The starting design is an antibody Fv, numbered sequentially along each chain: VH: EVQLLESGPGLVKPSQTLSLTCTVSGGPVLSRNYVSSWIRQHPGKGLEWIGYIFYRGRTYYNPSLKSRVAMSVDTSKNQFSLTLSSVTAADTAVYYCARVSALLAAIDIWGQGTLVTVSS VL: DIQMTQSPSSLSASVGDRVTIACRASQSVSKFLNWYQQKPGKAPKLLIYAADTLHSGVPSRFSGSGSGTDFTLTISSVRPEDFATYFCQQLYDLTLTFGQGTKVDIK

Its target is a PNKP phosphatase domain-containing protein from unclassified Gammaproteobacteria: MANIILCDIDGTVANNDHRQHFLEGKKDWDGFFSELVNDLPIQTIIDKVIQEQVSDKEIVFLTGRPERYRYSTTLWLKEHFDFDFKLLMRNDGDQRNKLEIKKEIFEKNFKSDEIYCVFENDYELIKMWKELSLVTIEVNL

Modelled complex:
């Protein structure tokens, strides 16, 4: 049964504009991720995810954020979502692009027929999800 | 320097409600970088987490205590509070308020602790 | 719930000894493993977070290691002030669970 909702975080439910300056010039990834507790919610998308969860769907957040930020990410998500969820993240030290990371995590944990829909904002990831024949809800900033 | 100080009655009768307050000084009781928490330590035993209060005032409780616990915040007094209903002798413990750092993923500040004894 | 098991429950050491305390999680907690020191009558204090990072002001004789399910706290050369109970604690899944503690007695 298609019972799982996959949900991206950055640019989908969390607005990270306030920390983008860390990536200008010499990139400071530690600075960038250390400020994630201050992300503003993208409330319209959060509301849509909650609406879809009401029909007894399992929510899995799938993010390119590194594992060392799991606790702060989980605190932020729990602030905005009252339901239980799973969180799948990039391993620390894995410097591959987010397309490769999310594809690998998906293949290790899921089959396509388990996925009800995917919330995603990144163009290349949206293309990948559609190539896997997943119903993809495209998020614009 | 941020400090946390517990206050409340040291003796509570069985079946009554235990009520404690944590006063925060040197910083705001609510912050996006930190989570306010209550933790207890039974005599001669280990530590048990009770719950969190998040920045927007939402609470998350230990499932084993959820039916009896409530936590709240009063920003005007810079305090957060714990109530535990229907207490028994098993609830006798030292109660700590604590600050959890979201970025360290660790308790970085503990209150001094207050002993609450449940006895008739 | 993620269960945390410490060993040993107690130990005795002489000043200058190397002390090793083990902590095992019932499932992976990644590196979300902390160590606390508690002296009698006092609140715990943070020693090590993220499995291996010393908290500010903690002496360099303390070190932590491990990832996943198996973790170790080491005191390279025990001093008299290290008499205390040591707790490991995870917060991988938001719930804070603690080991039962290891009491270190100094001879």

The antibody sits on the target helix from R70 to H80. Heavy-chain CDR-H2 holds target K78, E79 and nearby D82, the light chain covers target E67 to R70, and both chains surround target Y71. Below, antibody residues carry a chain name; the rest belong to the target.

All structures and outcomes come from computational prediction, not experiment. A mutant's changes carry forward only if it outperforms the best design so far.

## Mutant 1

Heavy-chain R32 rests against N38, and heavy-chain L103 against S34. What do heavy-chain R32S and L103S do?

Prediction: The mutant roughly matches the start. Heavy-chain S32 hydrogen-bonds to N38, while heavy-chain S103 loses steady contact, so gain and loss may cancel.

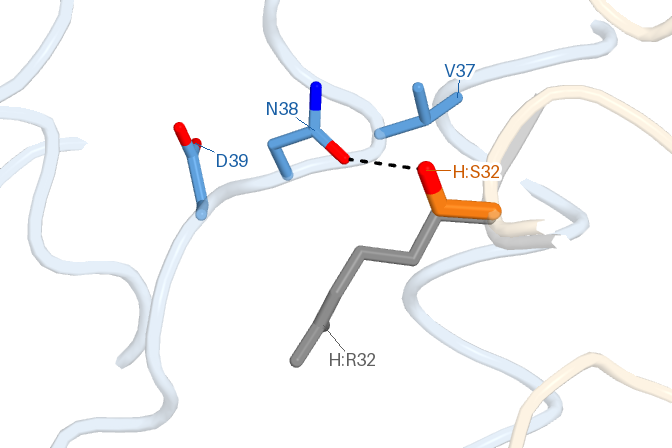
Heavy-chain R32S near target V37, N38 and D39, with the old side chain gray, the new orange and the target blue. Here and below, any dashes link polar atoms that lie close in one sampled model; the text goes by what most predictions agree on, which may be fewer bonds.

## Mutant 2

Heavy-chain Y55 hydrogen-bonds to E79 through its backbone, heavy-chain A102 grazes V37, Y71, S72 and L75, and light-chain Y92 hydrogen-bonds to R70. What follows from heavy-chain Y55F and A102L with light-chain Y92N?

Prediction: It underperforms badly in silico, with no reliable placement on the target. Leucine may crowd the helix, but there are no contacts to check.

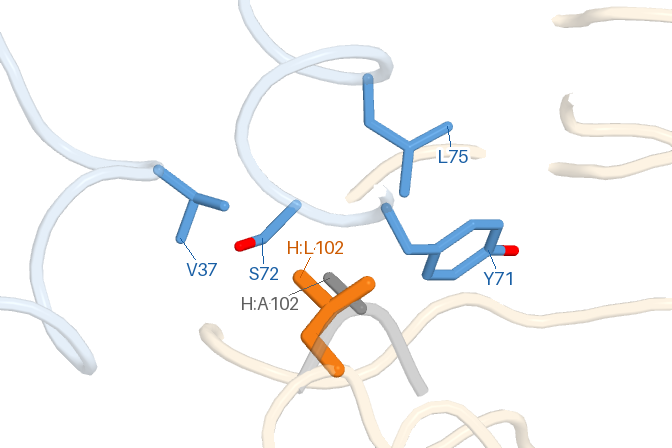
Heavy-chain A102L with target V37, Y71, S72 and L75.

## Mutant 3

Heavy-chain R58 hydrogen-bonds to the backbone of K78 and E79 and salt-bridges D82. What about heavy-chain R58Y, plus heavy-chain L103R beside S34?

Prediction: The pair underperforms in silico. Tyrosine merely leans on K78, and the new arginine skims S34. The helix end, with exposed carbonyls and a neighbouring aspartate, probably prefers a positive partner.

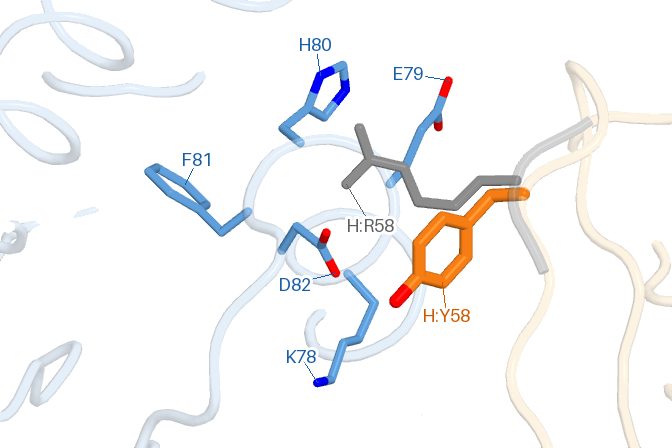
Heavy-chain R58Y with target K78, E79 and D82.

## Mutant 4

Heavy-chain F54 covers L75, K78 and E79, heavy-chain R56 contacts E79, and heavy-chain A102 hardly reaches the helix. How do heavy-chain F54V, R56V and A102P fare?

Prediction: About level with the start. Proline nestles against Y71, S72 and L75, perhaps offsetting the packing lost with the phenylalanine ring.

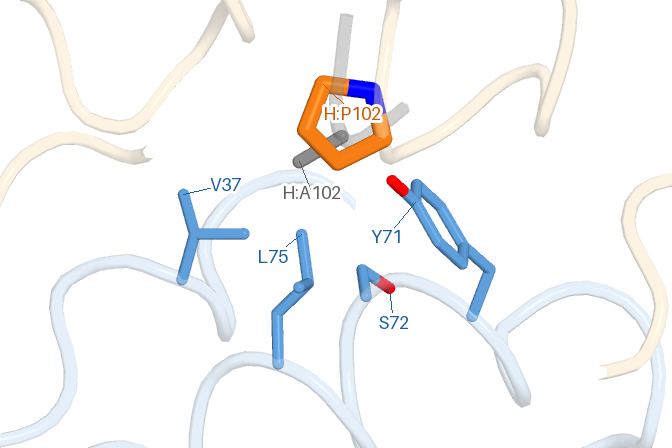
Heavy-chain A102P with target Y71, S72 and L75.

## Mutant 5

Heavy-chain R32, F54 and A105 touch N38, the helix and Y71, respectively. What happens with heavy-chain R32K, F54M and A105V?

Prediction: In silico, this mutant underperforms. Methionine and valine keep the same partners, but lysine scarcely reaches N38, and light-chain F32 leaves Y71. Small losses may add up.

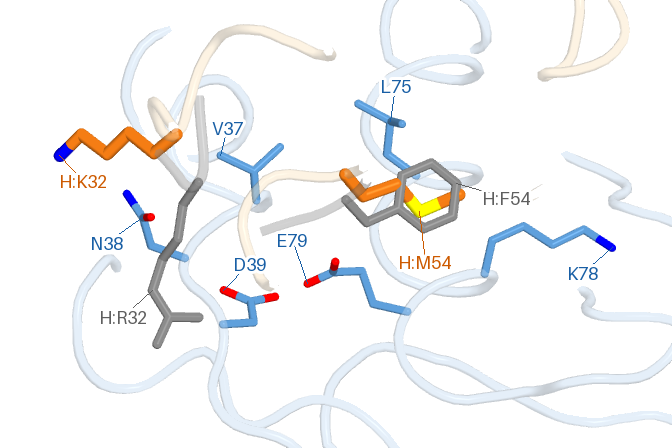
Heavy-chain F54M and R32K with target N38, L75, K78 and E79.

## Mutant 6

Heavy-chain R58 pairs with D82, heavy-chain A105 meets Y71, and light-chain F32 spans E67, R68, R70 and Y71. What comes of heavy-chain R58D and A105F with light-chain F32W?

Prediction: The combination underperforms in silico. The antibody shifts: aspartate pairs with K78, both new rings reach Y69, and heavy-chain Y52 loses its hydrogen bond to Y71. The new contacts apparently cannot replace the old.

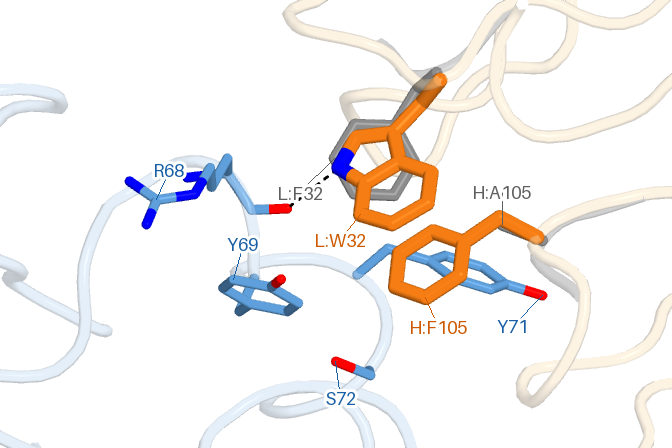
Light-chain F32W and heavy-chain A105F near target R68, Y69 and Y71, with the old antibody overlaid on the new pose.

## Mutant 7

Heavy-chain V35 touches L75, heavy-chain R56 meets E79, and heavy-chain S101 brushes Y71. Where do heavy-chain V35Q, R56Y and S101I lead?

Prediction: To a design that underperforms in silico. Glutamine hydrogen-bonds to Y71 while heavy-chain Y52 stops doing so, suggesting competition for that partner.

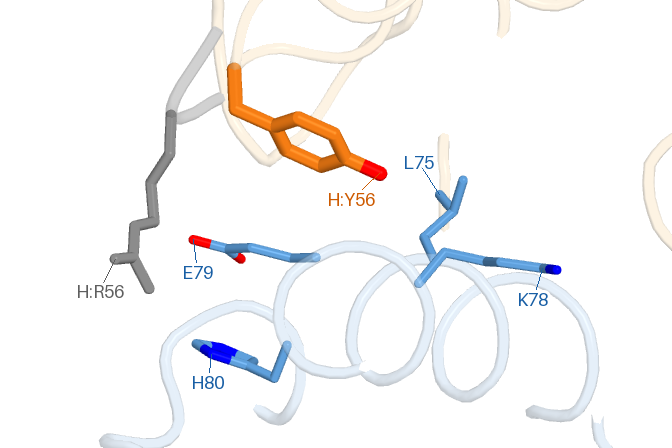
Heavy-chain R56Y with target K78, E79 and H80.

## Mutant 8

Heavy-chain L103 meets S34, light-chain F32 lies across the charged E67, R68 and R70, and light-chain L91 touches Y71. What about heavy-chain L103I with light-chain F32H and L91N?

Prediction: It outperforms the start in silico and becomes the best design so far. Histidine hydrogen-bonds to E67's side chain and backbone, asparagine stays against Y71, and isoleucine only grazes S34. A polar ring plausibly suits this charged patch, though its effect is not isolated.

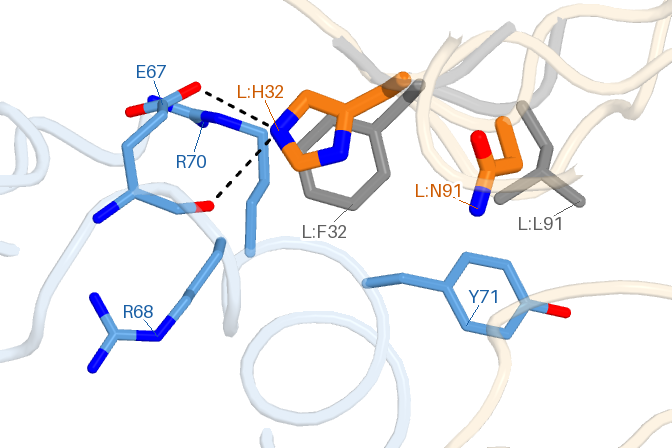
Light-chain F32H and L91N with target E67, R68, R70 and Y71.

## Mutant 9

Heavy-chain A102 still skims the helix, and light-chain Y92 rests on R70. What do heavy-chain A102W and light-chain Y92D bring?

Prediction: The mutant underperforms severely in silico, and no dependable pose emerges. Tryptophan may not fit, or R70 may need its aromatic partner; neither can be confirmed.

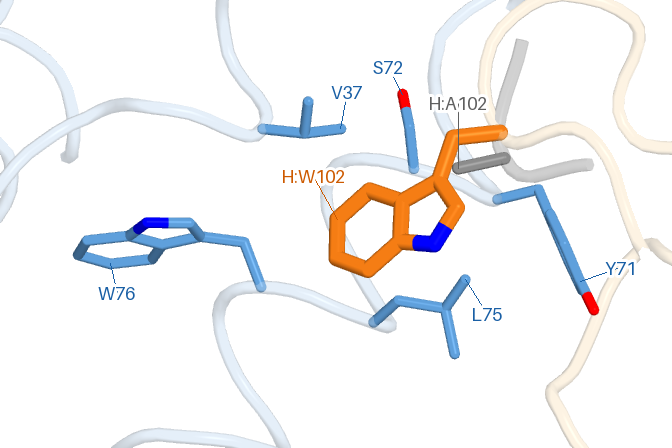
Heavy-chain A102W with target V37, Y71, L75 and W76.

## Mutant 10

Light-chain H32 hydrogen-bonds to E67, and light-chain Y92 lies against R70. What if both rings grow, through light-chain H32W and Y92W?

Prediction: It underperforms by a wide margin in silico. Both tryptophans make contact, but the hydrogen bonds to E67 vanish and light-chain S30 leaves that residue. Bulk seems a poor substitute for polar fit.

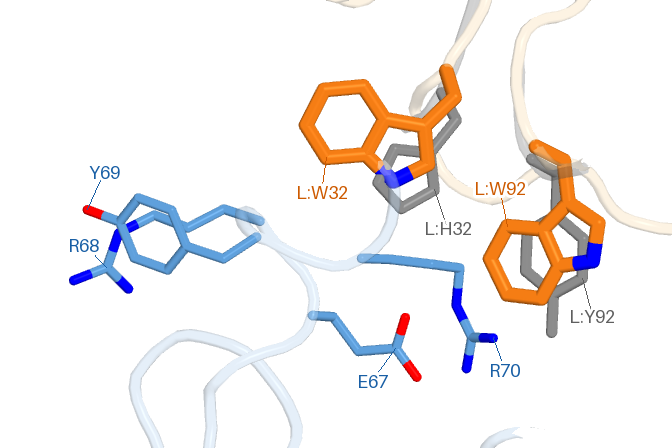
Light-chain H32W and Y92W with target E67, R68 and R70.

## Mutant 11

With heavy-chain A102 just off the helix and light-chain Y92 on R70, how do heavy-chain A102S and light-chain Y92K compare?

Prediction: They underperform in silico. Contacts at both positions persist, so they explain little; lysine's positive charge beside R70 may be unfavorable.

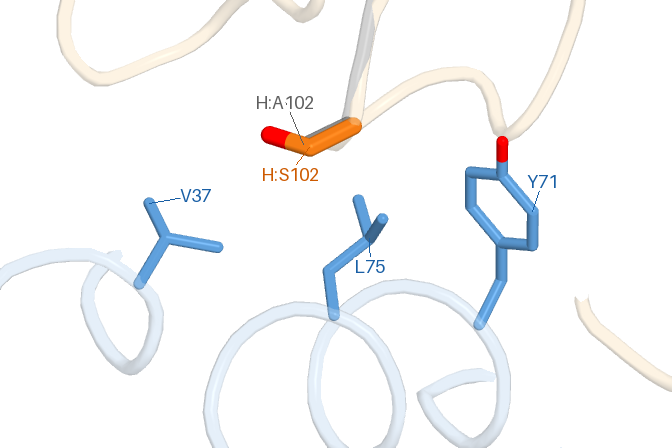
Heavy-chain A102S with target V37, Y71 and L75.

## Mutant 12

Heavy-chain N33 hydrogen-bonds to N38, and heavy-chain R56 now salt-bridges E79. What results from heavy-chain N33Y and R56S?

Prediction: This mutant outperforms in silico, and both changes carry forward. Tyrosine keeps the N38 bond, adds one to E35 and lies against V37. Serine hydrogen-bonds to E79 through backbone and side chain. Either change could supply the gain.

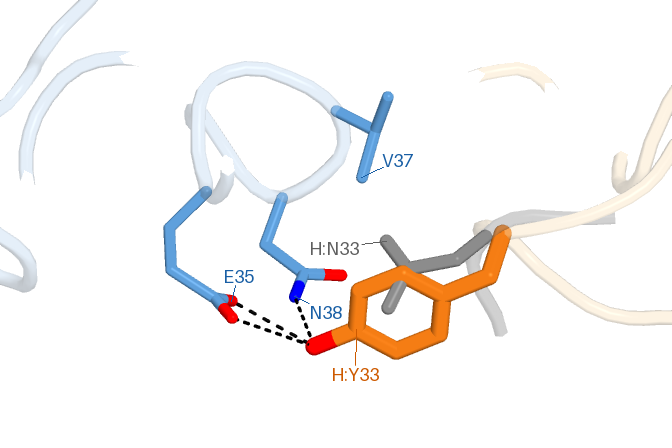
Heavy-chain N33Y with target E35, V37 and N38.

## Mutant 13

Heavy-chain A106 has no consistent target contact, while light-chain L94 sits among Y71, T74, L75 and K78. What about heavy-chain A106Y and light-chain L94F?

Prediction: Together they outperform the best design so far in silico and are kept. Phenylalanine meets the same residues, perhaps more snugly, and heavy-chain Y52 gains packing against Y71. The new tyrosine stays off the target but could act indirectly.

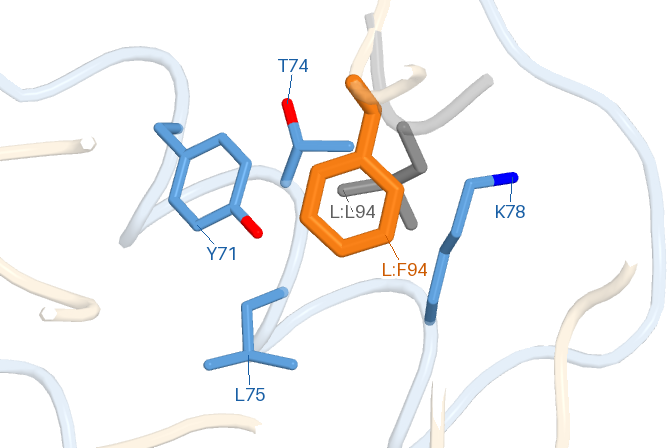
Light-chain L94F with target Y71, T74, L75 and K78.

## Mutant 14

Heavy-chain F54, S56 and R58 hold the stretch from L75 to D82, converging on E79. What happens with heavy-chain F54Y, S56G and R58F?

Prediction: In silico, it underperforms heavily. Tyrosine retains only L75, glycine loses contact, and phenylalanine touches only K78. Losing the polar network around E79 and D82 is the likely cost.

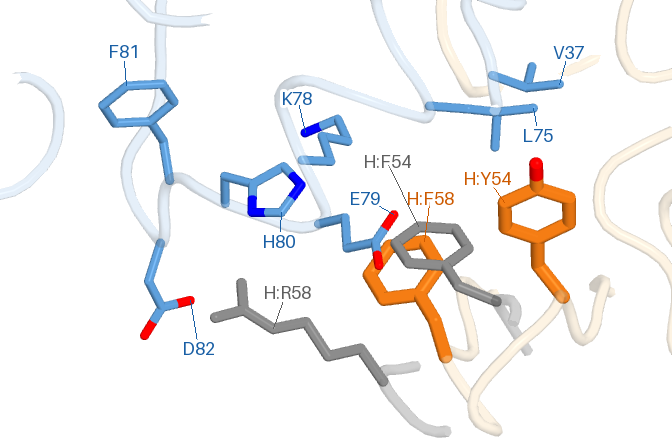
Heavy-chain R58F and F54Y with target L75, K78, E79 and D82.

## Mutant 15

Heavy-chain Y33 bonds to E35 and N38, heavy-chain Y52 bonds to Y71, and heavy-chain F54 covers the helix. How do heavy-chain Y33T, Y52W and F54K fare?

Prediction: The mutant greatly underperforms in silico. Threonine and tryptophan make only glancing contact. Lysine salt-bridges E79, which appears too little to repay the lost packing and hydrogen bonds.

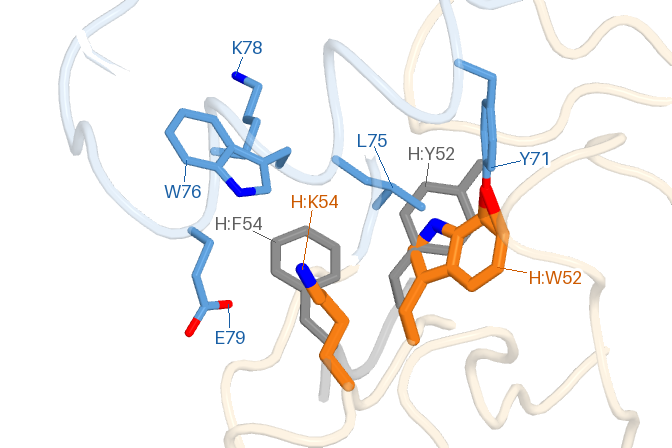
Heavy-chain F54K and Y52W with target Y71, L75, K78 and E79.

## Mutant 16

Heavy-chain S36 makes no lasting target contact, and light-chain F94 lies along Y71, T74, L75 and K78. What follows from heavy-chain S36R and light-chain F94L?

Prediction: It underperforms in silico. Leucine keeps those partners, but heavy-chain Y55 loses its backbone bond to E79. This fits a preference for phenylalanine, although arginine might also disturb the antibody internally.

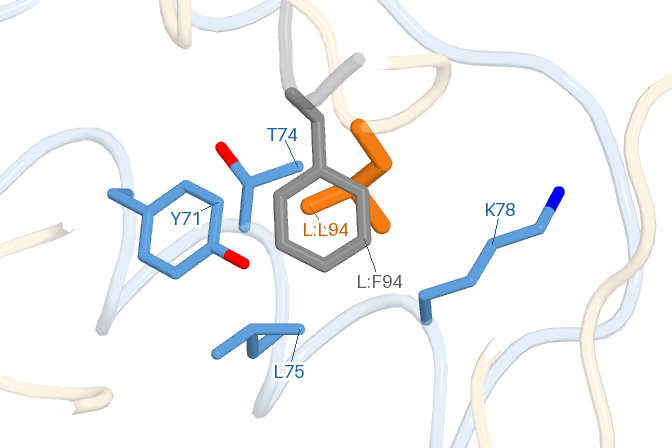
Light-chain F94L with target Y71, T74, L75 and K78.

## What the target wants

The overall best is mutant 13, which far outperforms the start in silico, with a confidently predicted interface. It carries heavy-chain N33Y, R56S, L103I and A106Y, and light-chain F32H, L91N and L94F: VH: EVQLLESGPGLVKPSQTLSLTCTVSGGPVLSRYYVSSWIRQHPGKGLEWIGYIFYSGRTYYNPSLKSRVAMSVDTSKNQFSLTLSSVTAADTAVYYCARVSAILAYIDIWGQGTLVTVSS VL: DIQMTQSPSSLSASVGDRVTIACRASQSVSKHLNWYQQKPGKAPKLLIYAADTLHSGVPSRFSGSGSGTDFTLTISSVRPEDFATYFCQQNYDFTLTFGQGTKVDIK

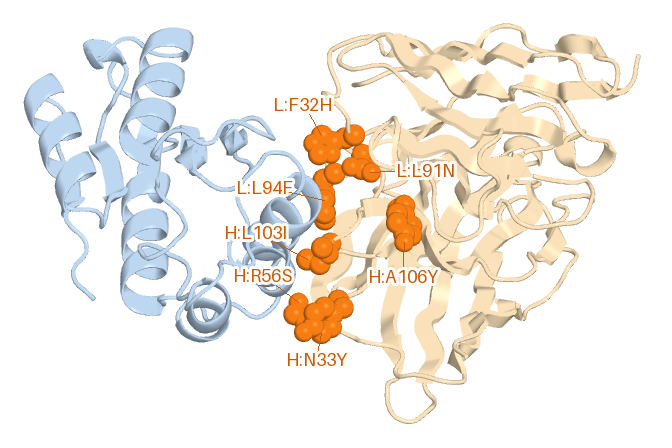
The final complex, target pale blue and antibody pale orange, with side chains that differ from the start as orange spheres.

The predictions favor aromatic packing along the target helix, from heavy-chain Y52 and F54 and light-chain F94, with light-chain Y92 against R70. Around that core they favor matched polar partners: heavy-chain R58 for the helix end and D82, heavy-chain S56 for E79, heavy-chain Y33 for E35 and N38, and light-chain H32 for E67.

They disfavor leucine or tryptophan at heavy-chain 102, where compact alanine or proline is tolerated, as well as tryptophan at light-chain 32 and the tested replacements of heavy-chain R58 and light-chain Y92. Because every mutant combines changes, each single-position preference remains an inference.